The starting design is a nanobody that sits against a helix, a strand and nearby loops of PurS, a subunit of phosphoribosylformylglycinamidine synthase from an unclassified Synechococcus. All structures and binding effects described here are computed, not measured.

Target sequence: MPRYQARVLVNLRPSVLDPAGEATRAAAARLGVDGVTRLRIGKAVELELEAPDEAEARRRLELLSDRLLANPVIENWSLELQES

Starting nanobody: AVQLQASGGGFVQPGGSLRLSCAASGFTFSDYVMGWFRQAPGKEREFVSAIRWSGGDAYYADSVKGRFTISRDNSKNTVYLQMNSLRAEDTATYYCAASRVGNIKYFEEEDVKYWGQGTQVTVSS

Numbering runs sequentially along each chain, with no antibody scheme. All three binding loops reach the target. In CDR1, D31 forms a salt bridge with R58 on the target helix. In CDR2, R52 pairs with target D66, W53 rests against target R58, and S54 hydrogen bonds to target E62. CDR3 follows the target strand, where G102 bonds backbone to backbone with target W77, and V101 and N103 lie against target N76. Farther along, Y106, E108, E110 and D111 meet the target loop around R13 and P14. This design is the first baseline, and any variant that improves on the baseline replaces it.

Taken alone, D to H at position 31 may well leave predicted binding about where it is. The salt bridge with target R58 goes, but histidine lies against that arginine and hydrogen bonds to both it and target E54. These polar contacts seem able to stand in for the charge pair. The baseline keeps D31.

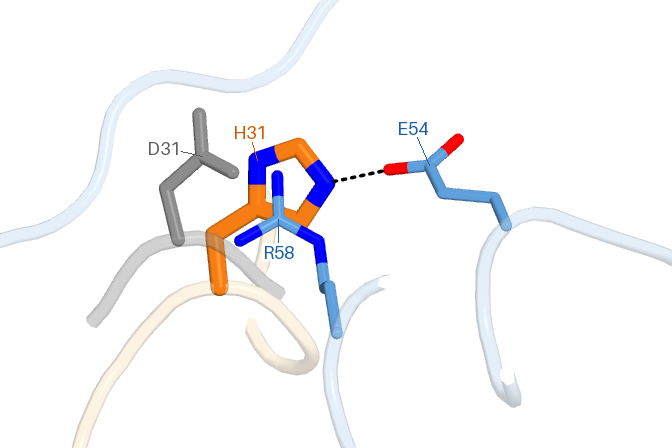
D to H at position 31, with the old side chain in gray, the new one in orange, and target E54 and R58 in blue. Here and below, any dashes link polar atoms that lie close in one sampled model; only those that persist from model to model count as bonds in the text.

With V to Q at position 101 and N to I at position 103 in place, the nanobody is predicted to bind far worse. In the baseline both residues touch target N76, and N103 hydrogen bonds to the backbone of target P72 and E75. An isoleucine side chain cannot make those bonds, but the variant has no reliable pose, and neither mutation can be blamed separately.

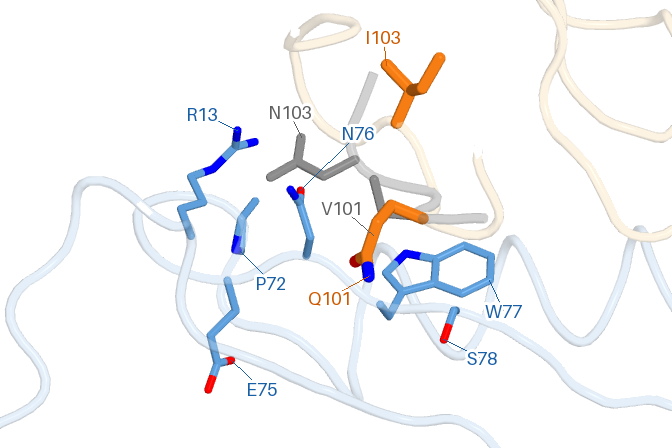
V to Q at position 101 and N to I at position 103, near target P72, E75, N76 and W77.

The computed verdict on S to Y at position 30 with N to F at position 103 is greatly reduced binding. S30 only grazes target R58 in the baseline, while phenylalanine removes the amide through which N103 holds the target backbone. That loss is a plausible cause, though the model cannot place this variant well enough to tell.

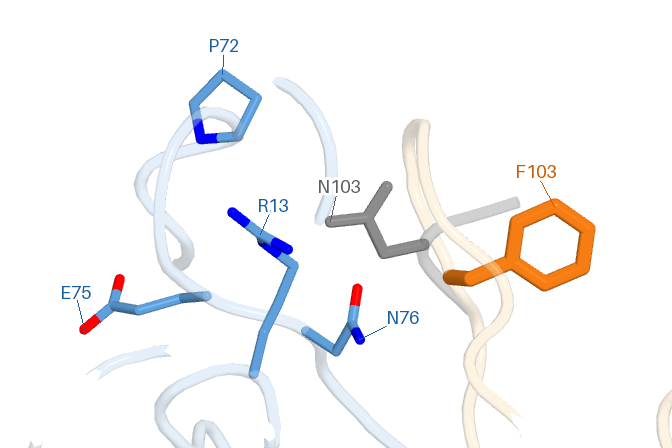
N to F at position 103, with target R13, P72, E75 and N76.

If we introduce N to S at position 103 and E to D at position 108, we can expect looser binding. Both side chains stay polar but get shorter, which might leave position 103 short of the target backbone and position 108 short of its partners, target R13 and S15. The pose is too uncertain to check this, and the starting design remains the baseline.

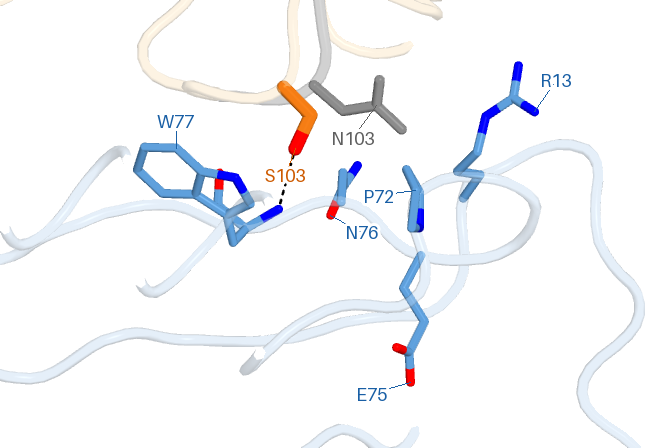
N to S at position 103, near target P72, E75, N76 and W77.

On its own, W to Y at position 53 is predicted to bind more tightly than the baseline. Where tryptophan leans on target R58, tyrosine settles against target E62, W77 and L79. Its hydroxyl bonds to the backbone of L79 and its own backbone bonds to E62, so the gain probably comes from linking helix and strand. The backbones of binder S30 and S54 also gain bonds to target R58 and E62, respectively, although E108 lets go of target S15 and D111 of target P14. Y53 joins the baseline.

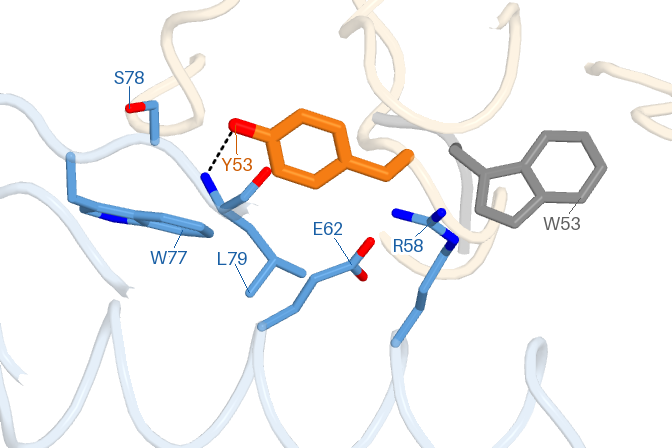
W to Y at position 53, among target R58, E62, W77 and L79.

With Y to M at position 53, the modelled nanobody plausibly binds worse. Methionine keeps the backbone bond to target E62 and lies against that residue and target R58, but gives up the contacts with target W77 and L79. A flexible chain without a hydroxyl seems a poor link to the strand, and Y53 stays.

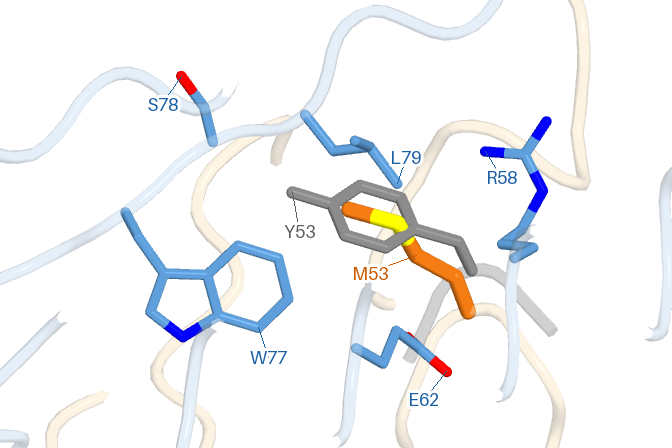
Y to M at position 53, with target R58, E62, W77 and L79.

For R to M at position 52, the prediction is sharply reduced binding. Methionine still touches target E62 and W77, but the salt bridge with target D66 is gone, and neighboring binder Y53 loses its hydrogen bonds to target E62 and L79. The arginine appears both to supply a charge partner and to hold CDR2 in position.

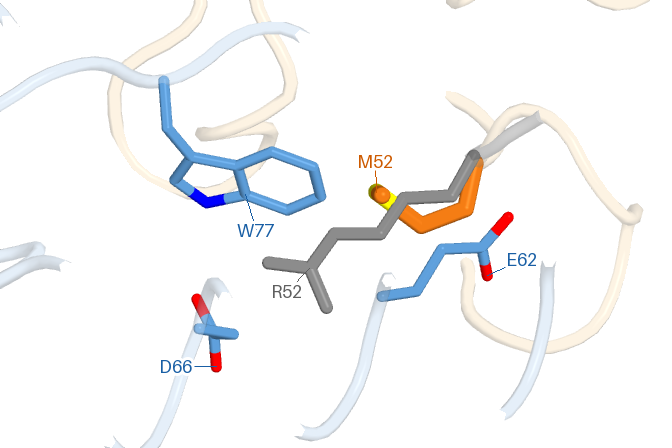
R to M at position 52, beside target E62, D66 and W77.

If we change S to Y at position 30, the model gives looser binding. In the current baseline, serine bonds to target R58 through its side chain and its backbone. Tyrosine keeps the backbone bond, spreads over target E54 and A55, and bonds to the backbone of A55. However, the side-chain bond to R58 goes, and binder S54 slips off that arginine. The added contact apparently does not repay these losses.

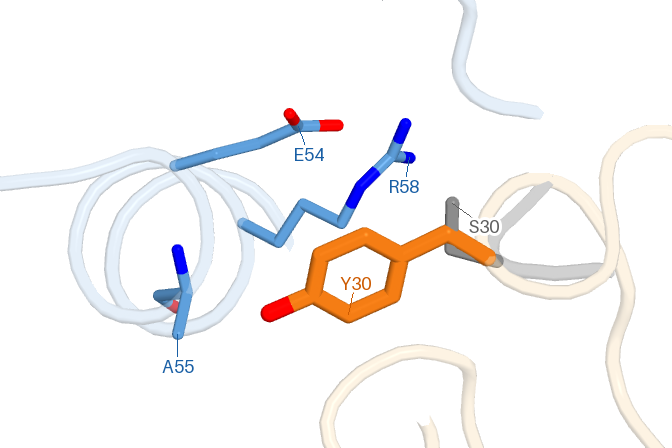
S to Y at position 30, beside target E54, A55 and R58.

By itself, D to T at position 31 is expected to bind less tightly than the baseline. Threonine hardly reaches target R58, the backbone of S30 loses its bond there, and Y53 loses its bonds to target E62 and L79, though E108 regains target S15. Since histidine is tolerated in the starting design, position 31 seems to need a good polar contact with R58 more than a negative charge.

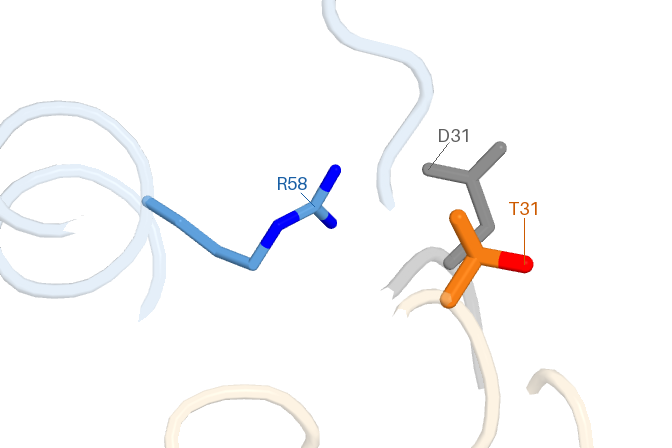
D to T at position 31, next to target R58.

With S to M at position 54 and Y to A at position 106 in place, predicted binding is far worse. The first mutation removes a hydroxyl that bonds to target E62, and the second removes a ring that rests on target R13. No dependable pose emerges, so either loss, or both, could be responsible.

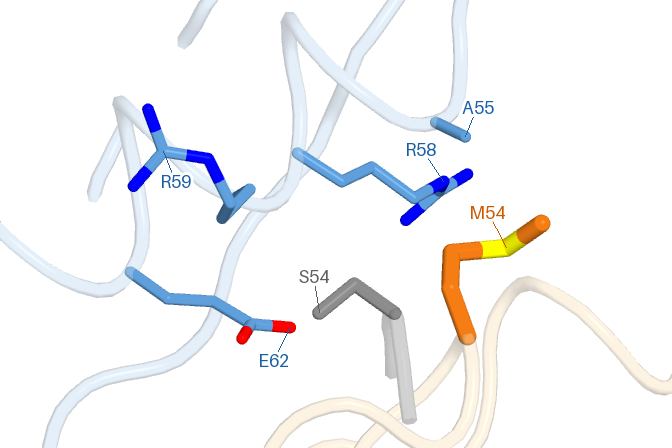
S to M at position 54, with target A55, R58, R59 and E62.

The modelled verdict on S to Y at position 30 with R to Y at position 52 is much weaker binding. Y30 touches target R58 without serine's hydrogen bonds. Y52 keeps arginine's neighbors but offers target D66 a neutral hydrogen bond in place of the salt bridge, and Y53 loses its bond to target L79. New hydrogen bonds from CDR3 do not compensate. Y30 alone costs less, which suggests that replacing R52 adds to the damage.

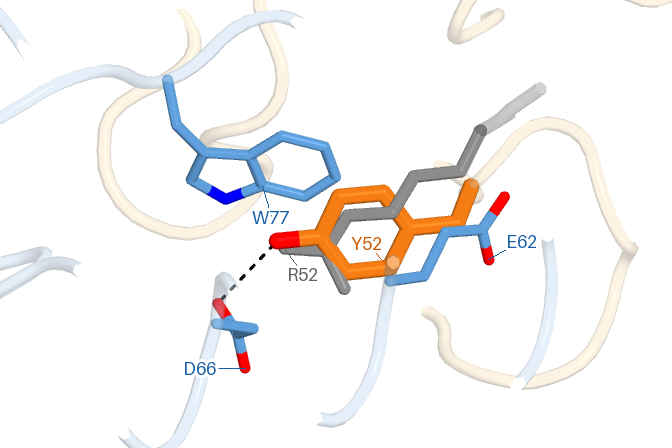
R to Y at position 52, beside target E62, D66 and W77.

If we introduce K to Y at position 105 and E to T at position 110, we can expect tighter binding. The lysine has no consistent partner, whereas tyrosine lies against target D66 and P72 and hydrogen bonds to D66. Threonine gives up the glutamate's contact with target P14. The new tyrosine contacts are a tempting explanation, but neither mutation is tested alone. Both enter the baseline.

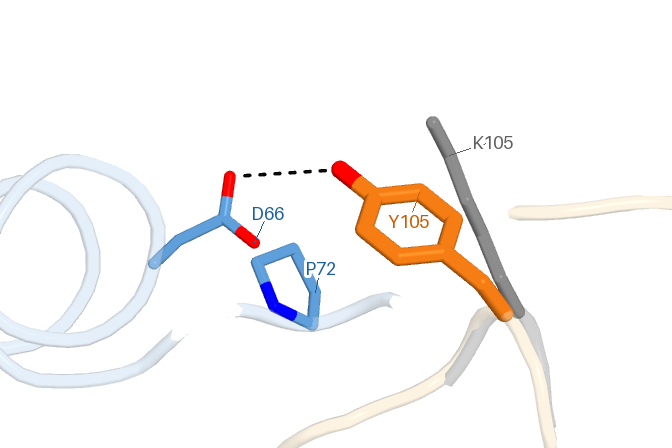
K to Y at position 105, with target D66 and P72.

Taken alone, the variant with Y to E at position 53 is predicted to bind far less tightly than this baseline. It removes the ring that lies against target W77 and L79 and puts a negative charge near target E62. Repulsion is a reasonable guess, although there is no trustworthy pose to confirm it.

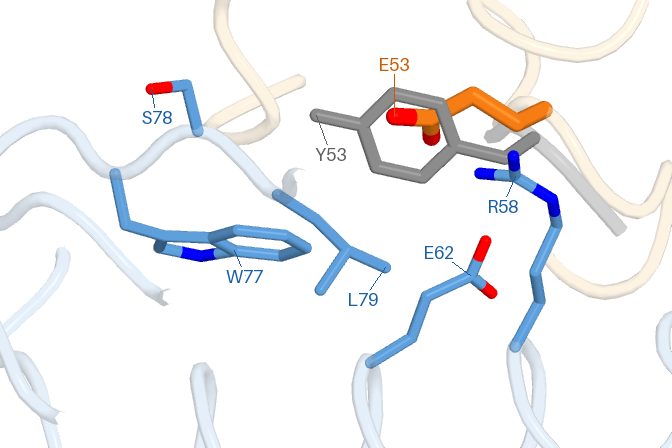
Y to E at position 53, among target R58, E62, W77 and L79.

With S to Y at position 54, the nanobody binds far worse in the model. Serine fits against target R58 and R59 and bonds to target E62 through both side chain and backbone. Tyrosine lies on target A55 and R58 with neither bond, while Y53 loses its bonds to target E62 and L79 and R52 its packing against target D66. The large ring probably pushes CDR2 out of place.

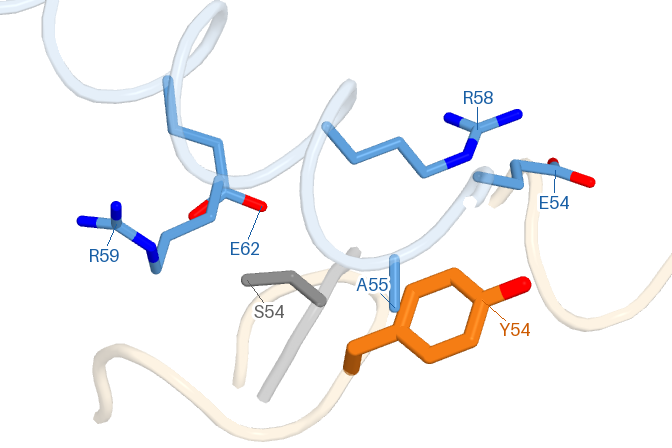
S to Y at position 54, near target A55, R58, R59 and E62.

The prediction for Y to L at position 53 is greatly reduced binding. Leucine retains contact with target E62 and W77 but does not reach target L79. Binder R52 also comes away from W77, and Y105 loses its bond to target D66. As with methionine, hydrophobic bulk seems unable to replace tyrosine's reach and hydroxyl.

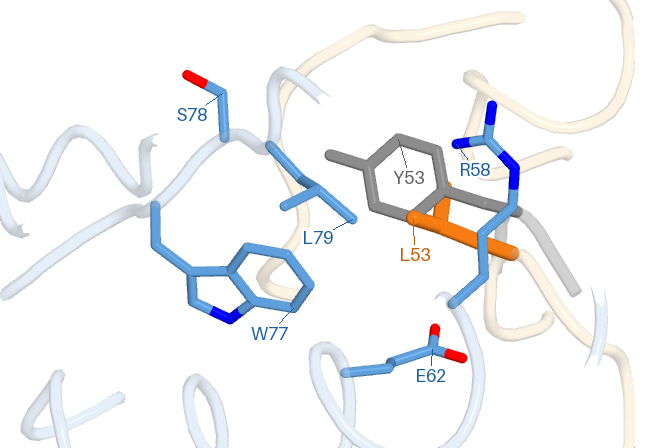
Y to L at position 53, with target R58, E62, W77 and L79.

If we combine S to N at position 54 with E to Y at position 108, computed binding becomes far looser. The pair replaces the small serine at target E62 and removes the charge that pairs with target R13. The variant cannot be placed with confidence, so its contacts offer no explanation. The baseline is unchanged.

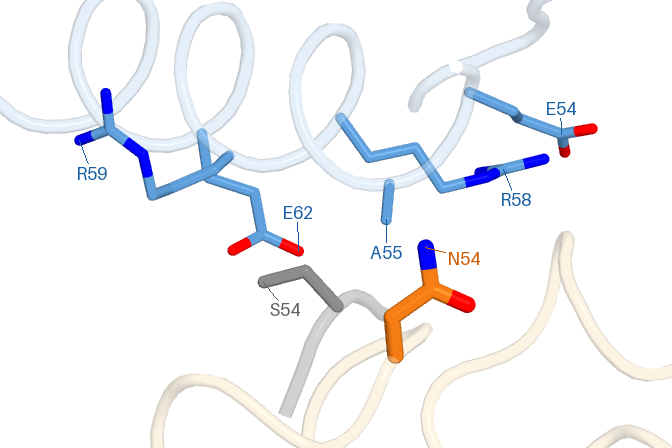
S to N at position 54, beside target A55, R58, R59 and E62.

On its own, R to Y at position 100 is expected to weaken binding. In the baseline, arginine hydrogen bonds to the backbone of target L79. Tyrosine rests on target S78 without that bond, and Y53 loses its own bond to L79. This stretch of backbone appears to reward well-placed hydrogen bonding partners, and R100 stays.

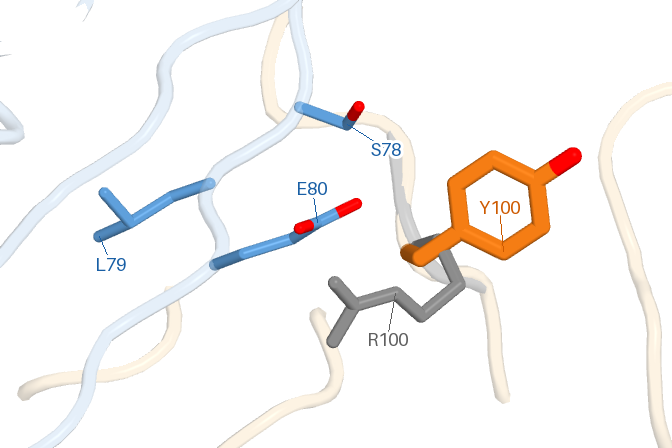
R to Y at position 100, along target S78, L79 and E80.

With V to N at position 101 in place, the modelled nanobody plausibly binds better. Valine can only rest against target N76, while asparagine, of similar size, keeps that contact and adds a hydrogen bond. Matching one amide with another seems to outweigh the packing lost between Y105 and target D66 and between Y106 and target V73. N101 is carried forward.

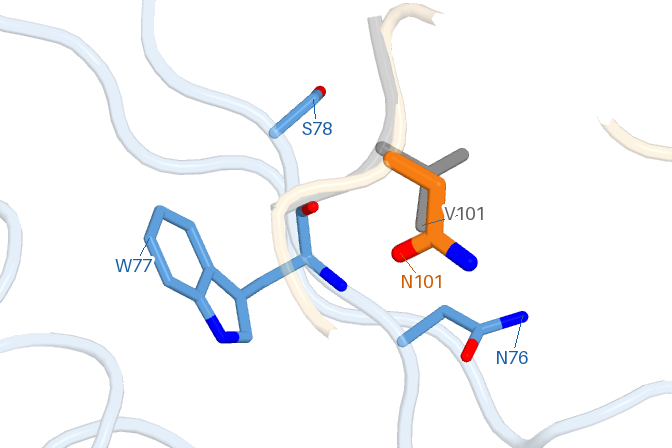
V to N at position 101, along target N76, W77 and S78.

The best design overall therefore carries W to Y at position 53, V to N at position 101, K to Y at position 105 and E to T at position 110. It is predicted to bind far better than the start, and its interface is modelled with confidence.

Final nanobody: AVQLQASGGGFVQPGGSLRLSCAASGFTFSDYVMGWFRQAPGKEREFVSAIRYSGGDAYYADSVKGRFTISRDNSKNTVYLQMNSLRAEDTATYYCAASRNGNIYYFEETDVKYWGQGTQVTVSS

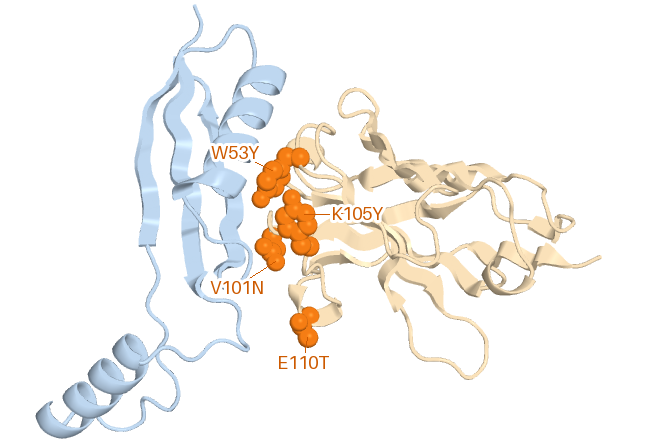
The whole final complex, with the target in pale blue, the binder in pale orange, and side chains that differ from the start as orange spheres.

Against this target, the predictions favor a binder that holds the helix and the strand together through well-placed polar contacts. On the helix, they favor arginine at position 52 to pair with target D66, a small serine at 54 to bond to target E62, and tyrosine at 53 to span from E62 across target W77 to the backbone of L79. Target R58 is best served by serine at 30 and by a polar side chain at 31 that can reach it, such as aspartate or histidine.

Along the strand, they favor R100 bonding to the backbone of target L79, asparagine at 101 facing target N76, and the backbone of G102 paired with target W77. N103 looks worth keeping for its bonds to the backbone of target P72 and E75, as do the tyrosines at 105 and 106 against target P72 and R13, though the evidence for these positions comes only from paired mutations.

The predictions disfavor bulky rings at positions 30, 54 and 100, loss of the positive charge at 52, and aliphatic or acidic side chains at 53. Several of the weaker variants also break the hydrogen bonds of Y53 from another position, so a mutation that adds contact is best avoided if it unsettles that tyrosine.